Interviewer: What is the target, and where does the binder sit?

Designer: It is a response regulator from Chitinophaga, possibly just one domain of it. A 67-residue minibinder is modelled against a site formed by two helices and their neighbouring loops. All structures and outcomes here are computed predictions, with no experiment to confirm them.

Interviewer: The target sequence is: MSNRPKIFLFADDDPEDQEILEDAIKAIDPEIKLHMVHNGQQAIEYLESCSDPDLPCFIILDYKMPVFNAVEVLERIHYHPRLHPIPKVVWSTSNQPEHVKLCLQKGALEYFVKPMQMSELAEIARRMLDLCENALDKRPQ

The starting binder is: NETPKEREAKELIVYALLRFAERRGLTGLTEDTIDAIARRIMAGKTVAELTVPEAKELKRIIAAAAQ

Modelled complex:
């Protein structure tokens, strides 16, 4: 394991959804730190303010957020060379195929539907951690 | 005996509620206490049977009772 702290940026305007997914992630890896923001503008401001060593290693975006939705955030990240390599996923109540397709086209690795079952929540958290670890393994030395 | 999925779901809900209780300074909350509360409030369901919305609701009820 790297000595660098693993920080997930988590943008979602529902604090209960933020808390339950945080709990699921930390139940698997309690060393993960999550930086919570509540809209897409805050997500972009945070990313732009970070120096390179302080950038999050993983980004979770709710699809429906005030100010910018997930697609708008993904577009800004896509064209930003510092931010583009950070693995990013969408986490949403919507399963509309056009939303899924747009998010994946704009660089999301995966699109997760907010689950009804607690076992599904645990599976999603595990998958997010796997995606983060796979991306870290592929980074240049 | 419980399935691996039921065990994982139970462990997650218990973890979430114990983290919540710690943040609020609530004492005496244990897995048995949580299960007893769930049975009384959630139509006899065990913790392992709760959905995500029901786990959120249980947390709200516990928070309100602690006020």
């Amino acid at each position: 394991m790297s000595n660098r702290p693993k920080i997930f940026l988590f943008a979602d305007d529902d604090p209960e959804d933020q808390e339950i997914l945080e709990d699921a992630i930390k139940a698997i890896d309690p060393e993960i730190k999550l930086h919570m923001v509540h809209n897409g503008q805050q997500a972009i401001e945070y990313l732009e303010s970070c120096s390179d060593p302080d950038l999050p290693c993983f980004i979770i975006l709710d699809y429906k957020m005030p100010v910018f939705n997930a697609v708008e955030v993904l577009e800004r990240i896509h064209y930003h060379p510092r931010l583009h390599p950070i693995p990013k996923v969408v986490w949403s109540t919507s399963n509309q195929p056009e939303h899924v397709k747009l998010c994946l086209q704009k660089g999301a690795l995966e699109y997760f539907v907010k689950p009804m079952q607690m076992s599904e929540l645990a599976e999603i958290a595990r998958r997010m951690l796997d995606l983060c670890e796979n991306a870290l393994d592929k980074r240049p030395q | 005996n419980e399935t691996p999925k039921e065990r994982e779901a139970k462990e997650l809900i218990v973890y979430a509620l114990l983290r919540f209780a710690e943040r609020r300074g609530l004492t005496g909350l244990t897995e048995d206490t949580i299960d007893a509360i769930a049975r009384r409030i959630m139509a006899g369901k065990t913790v392992a049977e709760l959905t995500v919305p029901e786990a959120k609701e249980l947390k709200r009820i516990i928070a309100a009772a602690a006020q």

Each variant edits the parent, the best binder so far. What does L12→E + K56→R do?

Designer: It brings a large predicted loss. In the parent, L12 on the first helix nestles against target A24, M118, L121 and A122, while K56 on the third forms a salt bridge with target D17. The variant cannot be placed reliably. Burying a charge among nonpolar groups is a plausible cause, though neither edit is isolated.

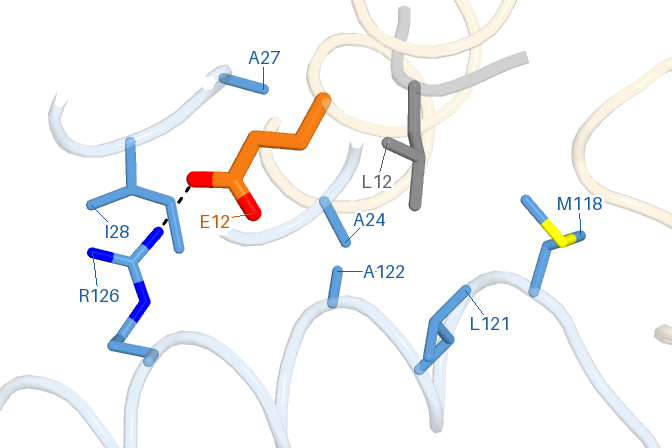
L12→E near target A24, M118, L121 and A122, with the old side chain gray, the new one orange and target residues blue. The close-ups each come from a single predicted structure, whose polar contacts are dashed; a bond that most other predictions lack is treated as absent in the text.

Interviewer: And R23→H + V52→W?

Designer: The predicted loss is large, with no dependable pose. Binder R23 originally pairs with target E19, and V52 fits against target P115, M116, M118 and L121. Tryptophan may be too bulky there, and mostly neutral histidine is a poor salt-bridge partner.

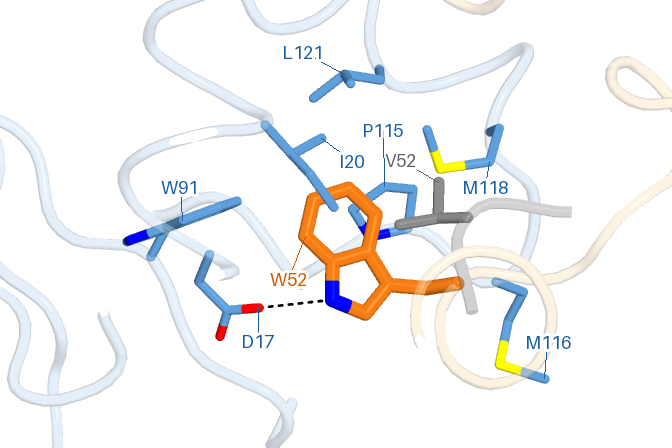
V52→W among target P115, M116, M118 and L121.

Interviewer: What about R19→H + L50→I?

Designer: The prediction is essentially unchanged, so the parent stays. Binder R19 bridges to target E22 and D23 but sits near positive K26; histidine makes no lasting contact, perhaps shedding attraction and repulsion together. Binder loop residue 50 grazes target M118 either way.

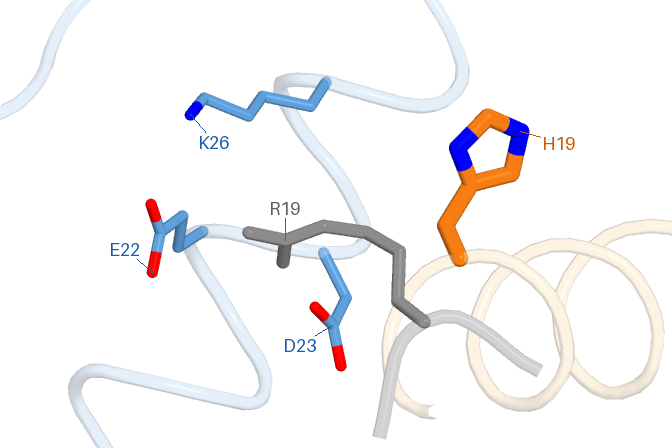
R19→H beside target E22, D23 and K26.

Interviewer: How does F20→D fare?

Designer: It gives a large predicted loss. F20, on the binder's first helix, only brushes target E19, yet the variant has no trustworthy pose. Aspartate may be repelled by that acidic surface, or the ring may support the binder's own fold.

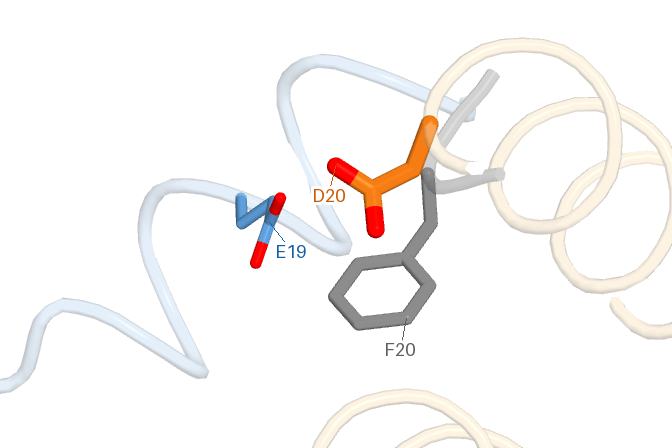
F20→D near target E19, with the variant overlaid on the parent's pose.

Interviewer: What happens with K56→Q + A63→E?

Designer: A large predicted loss follows, and the binder's placement becomes uncertain. Neutral glutamine cannot reproduce K56's salt bridge to target D17. Binder A63 has no regular contact, but both edits make the third helix less positive, which probably suits this acidic site poorly.

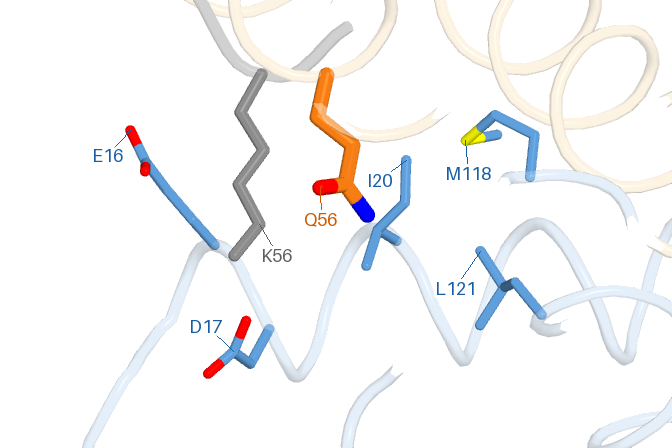
K56→Q near target E16, D17 and I20, overlaid on the parent's pose.

Interviewer: And R19→K + R60→K?

Designer: The prediction holds level, and neither edit is kept. Binder K60 preserves the salt bridge to target E16, suggesting either positive side chain serves. K19 gives up the bridges to target E22 and D23, which again look dispensable.

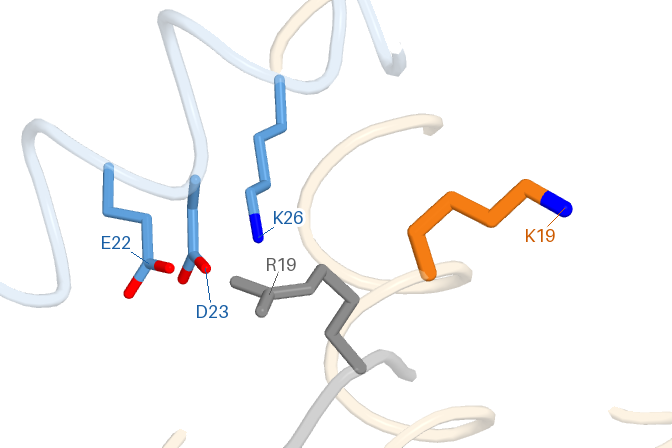
R19→K beside target E22, D23 and K26.

Interviewer: What does A16→S + E31→P do?

Designer: It produces a large predicted gain and becomes the parent. Binder A16 rests against target D23; serine keeps that contact and adds a hydrogen bond. Position 31, in the binder's second helix, has no consistent target contact before or after, though proline could stiffen the backbone. Either edit could be responsible.

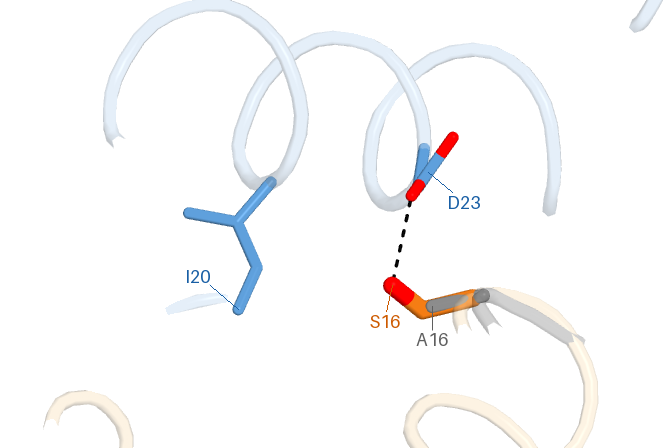
A16→S next to target I20 and D23.

Interviewer: From there, E8→D + V52→Y?

Designer: That is a large predicted loss. The shorter D8 loses E8's salt bridge to target R126 and its contact with A122. Binder Y52 keeps valine's contacts, reaches target I20 and W91, and hydrogen-bonds to D17, but binder K59 loses its bridge to target D23. Extra contacts at one position need not improve the whole.

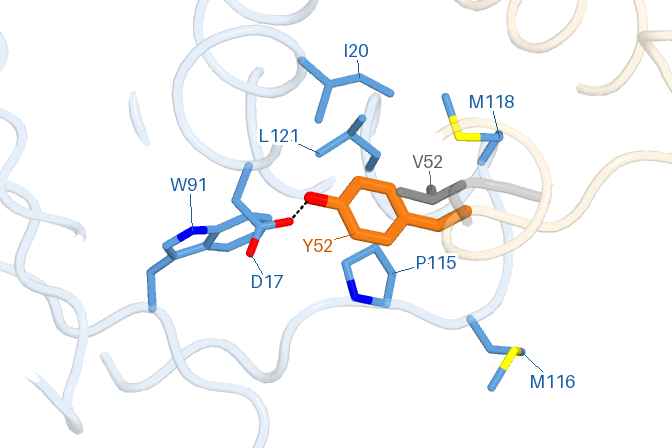
V52→Y among target D17, I20, W91 and M116.

Interviewer: What about V52→I alone?

Designer: No real change is predicted, so valine stays. Isoleucine retains the backbone hydrogen bond to target M116 and additionally touches I20 and Q117, while binder K59 parts from target D23. This parent seems to have room for one more carbon, without benefiting.

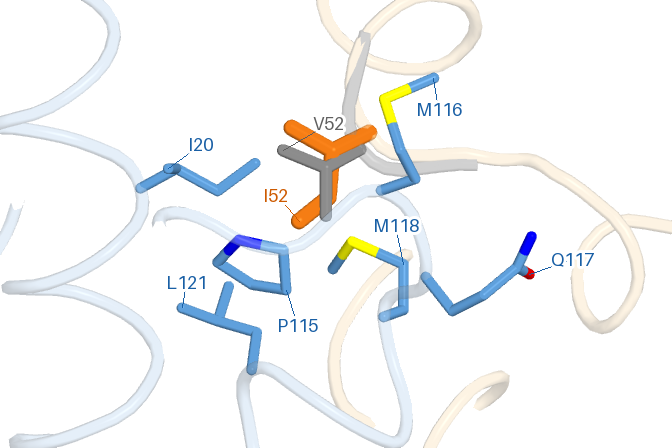
V52→I among target I20, M116, Q117 and M118.

Interviewer: And S16→A + M42→F?

Designer: This is a predicted gain, and both edits carry forward with P31. Alanine still touches target D23 but drops the hydrogen bond, so that bond appears unnecessary. Neither methionine nor phenylalanine at binder loop position 42 steadily touches the target. Elsewhere, binder L12 shifts from target M118 and L121 toward A27 and I28, and binder L50 gains a backbone hydrogen bond to target M118. The binder may be seating differently, through either edit.

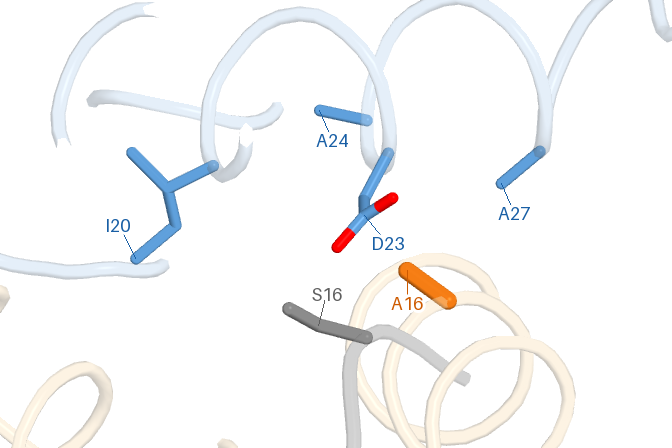
S16→A near target I20, D23, A24 and A27.

Interviewer: How does K59→Q fare?

Designer: The predicted loss is large. K59, on the binder's third helix, bridges to both E19 and D23 of the target; with glutamine, no reliable pose emerges. As glutamine is polar but uncharged, this single edit points to the charge itself.

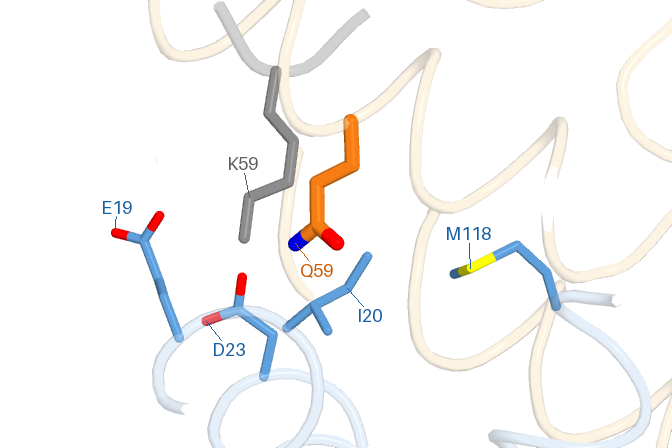
K59→Q near target E19 and D23, overlaid on the parent's pose.

Interviewer: What of A48→E?

Designer: It also causes a large predicted loss. This binder loop residue skims target S119 as alanine, and M118 and S119 as glutamate. Such faint contacts do not explain the result.

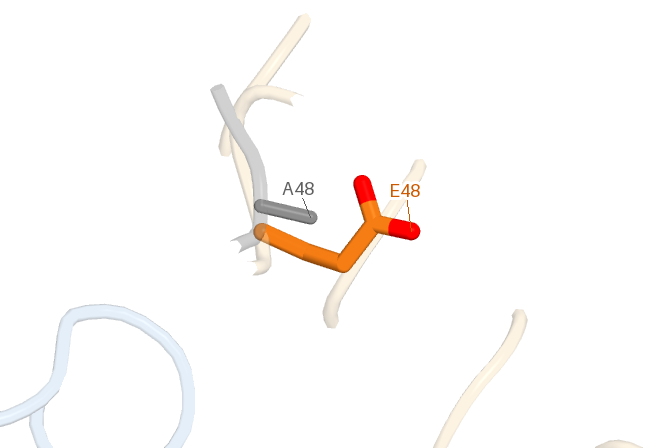
A48→E, with no target residue close enough to draw.

Interviewer: And I13→V + V52→A?

Designer: Together they bring a large predicted loss and an uncertain pose. Binder I13 lies against target M118 and A122, and binder V52 against the target stretch from P115 to M118. Both edits trim nonpolar side chains, probably leaving gaps around M118.

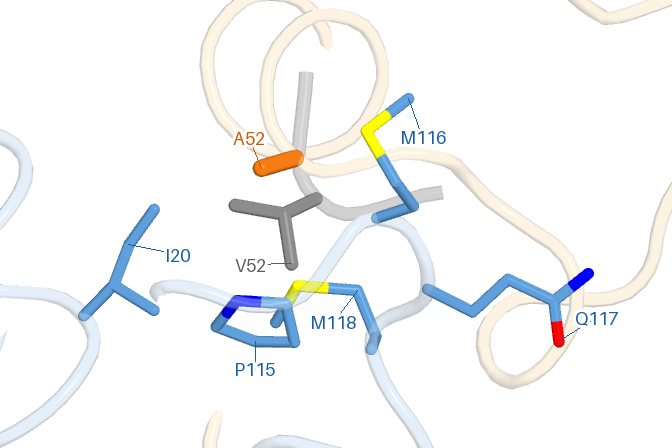
V52→A beside target P115, M116, Q117 and M118.

Interviewer: What does A48→E + V52→I give?

Designer: A large predicted loss. Binder E48 gains a backbone hydrogen bond to target S119, and isoleucine reaches target I20 and L121. However, binder E8 loses its bridge to target R126, and binder residues 51 to 53 stop packing against target M116. A48→E does poorly alone, so it may suffice to explain this.

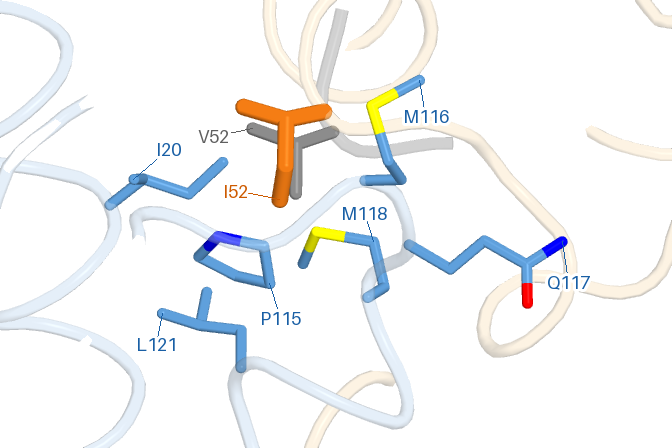
V52→I near target I20, P115, M116 and L121.

Interviewer: And A16→S + V52→I?

Designer: Here too the predicted loss is large. Serine touches target D23, now without a hydrogen bond, while isoleucine adds target I20 and L121 to valine's contacts. These contacts offer no clear cause. Each edit is tolerated in an earlier parent, so the combination or the changed surroundings may matter.

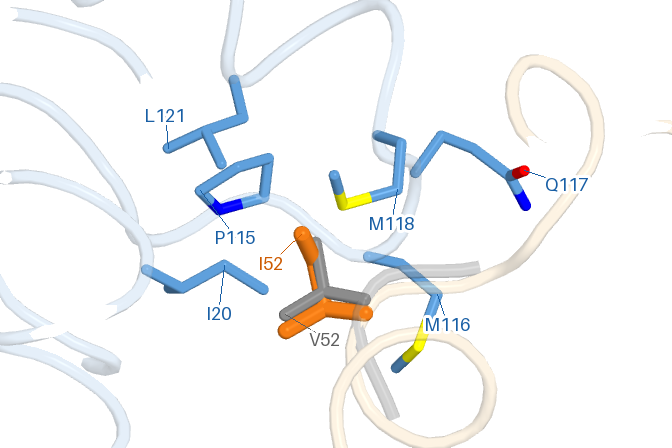
V52→I with target I20, M116, M118 and L121.

Interviewer: How about A9→S + L50→Y?

Designer: The pair yields a large predicted loss. Binder S9 presses on target S119, which alanine only grazes, and binder Y50 keeps leucine's backbone hydrogen bond to target M118. Binder K5 even gains a salt bridge to target E123, so the contacts leave the loss unexplained.

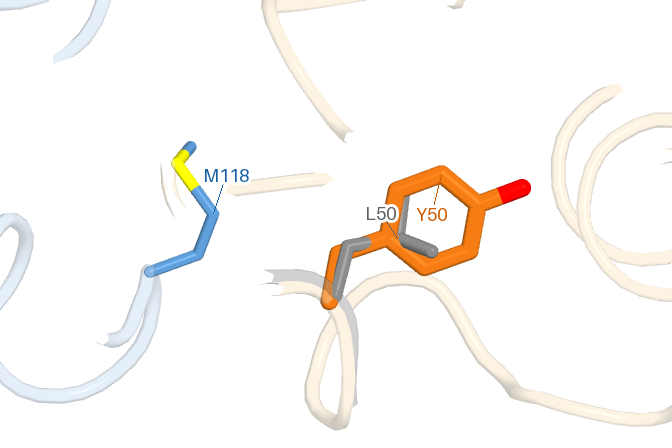
L50→Y beside target M118.

Interviewer: What happens with Y15→L?

Designer: It gives a predicted gain and becomes the parent. On the binder's first helix, both side chains lean on target A27, so no new partner accounts for it. Leucine may fit that small nonpolar surface better, and it generally favors a helix more than tyrosine does.

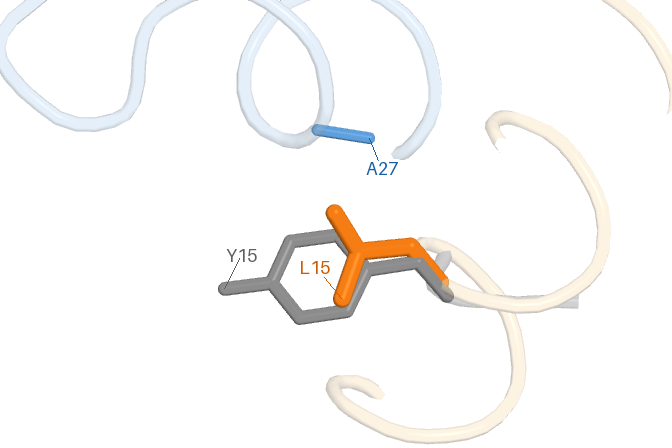
Y15→L beside target A27.

Interviewer: And A16→Y?

Designer: A large loss is predicted. Tyrosine extends beyond target D23 to I20 and M118, but binder L12 and I13 lose target A122, and binder L50 loses its backbone bond to target M118. The ring seems to wedge the partners apart.

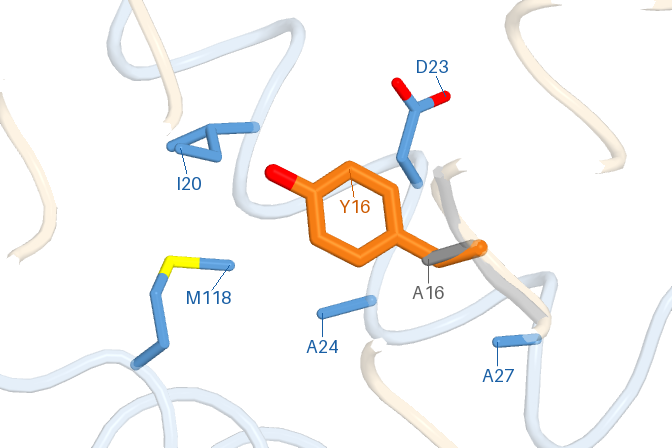
A16→Y among target I20, D23 and M118.

Interviewer: What does P53→A do?

Designer: It leaves the prediction about the same, and the parent stands. Alanine loses proline's contact with target M116, while binder R23 gains a salt bridge to target E19. The proline contact may be minor, or offset by that bridge.

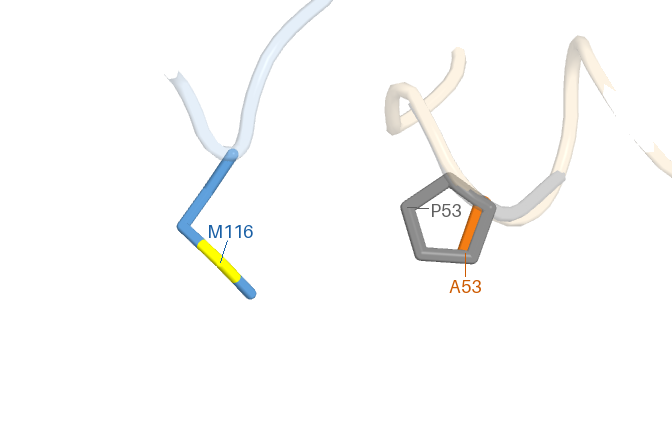
P53→A near target M116.

Interviewer: Which design comes out best overall?

Designer: The one carrying Y15→L + E31→P + M42→F, a large predicted gain over the start, with a confidently modelled interface. Its sequence is: NETPKEREAKELIVLALLRFAERRGLTGLTPDTIDAIARRIFAGKTVAELTVPEAKELKRIIAAAAQ

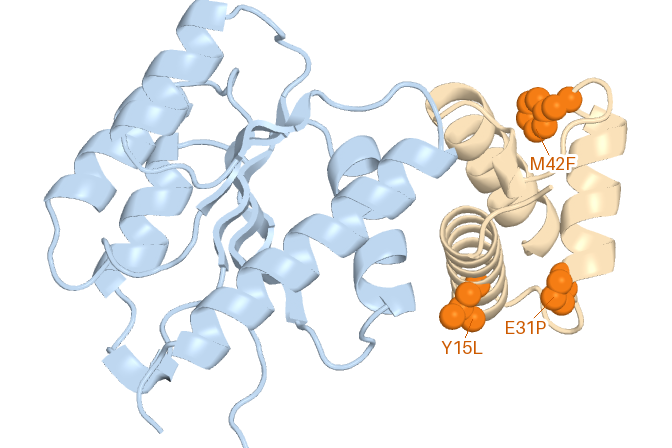
The final complex, with the target pale blue, the binder pale orange and side chains that differ from the start as orange spheres.

Interviewer: So what does this target want from a binder?

Designer: The predictions favor a closely fitted nonpolar centre. Binder L12, I13 and L15 together cover target A27, I28, M118 and A122, while position 16 stays small. Binder V52 fits along target P115 to M118, and the backbones of binder L50 and V52 hydrogen-bond to target M118 and M116, respectively.

Around that centre, they favor complementary charges: binder K56 with target D17, K59 with target E19 and D23, arginine or lysine at 60 with target E16, and E8 with target R126. The case for K59 is clearest, since it is edited alone. Binder positions 19 and 53 look more forgiving. P31 and F42 are worth retaining despite lacking steady target contacts, though their individual contributions are unresolved.

The predictions argue against acidic residues at binder positions 20 and 48, removing the charge at 59, and a bulky ring at 16. With less certainty, because those edits come in pairs, they also disfavor a charge at 12 and side chains much larger or smaller than valine at 52.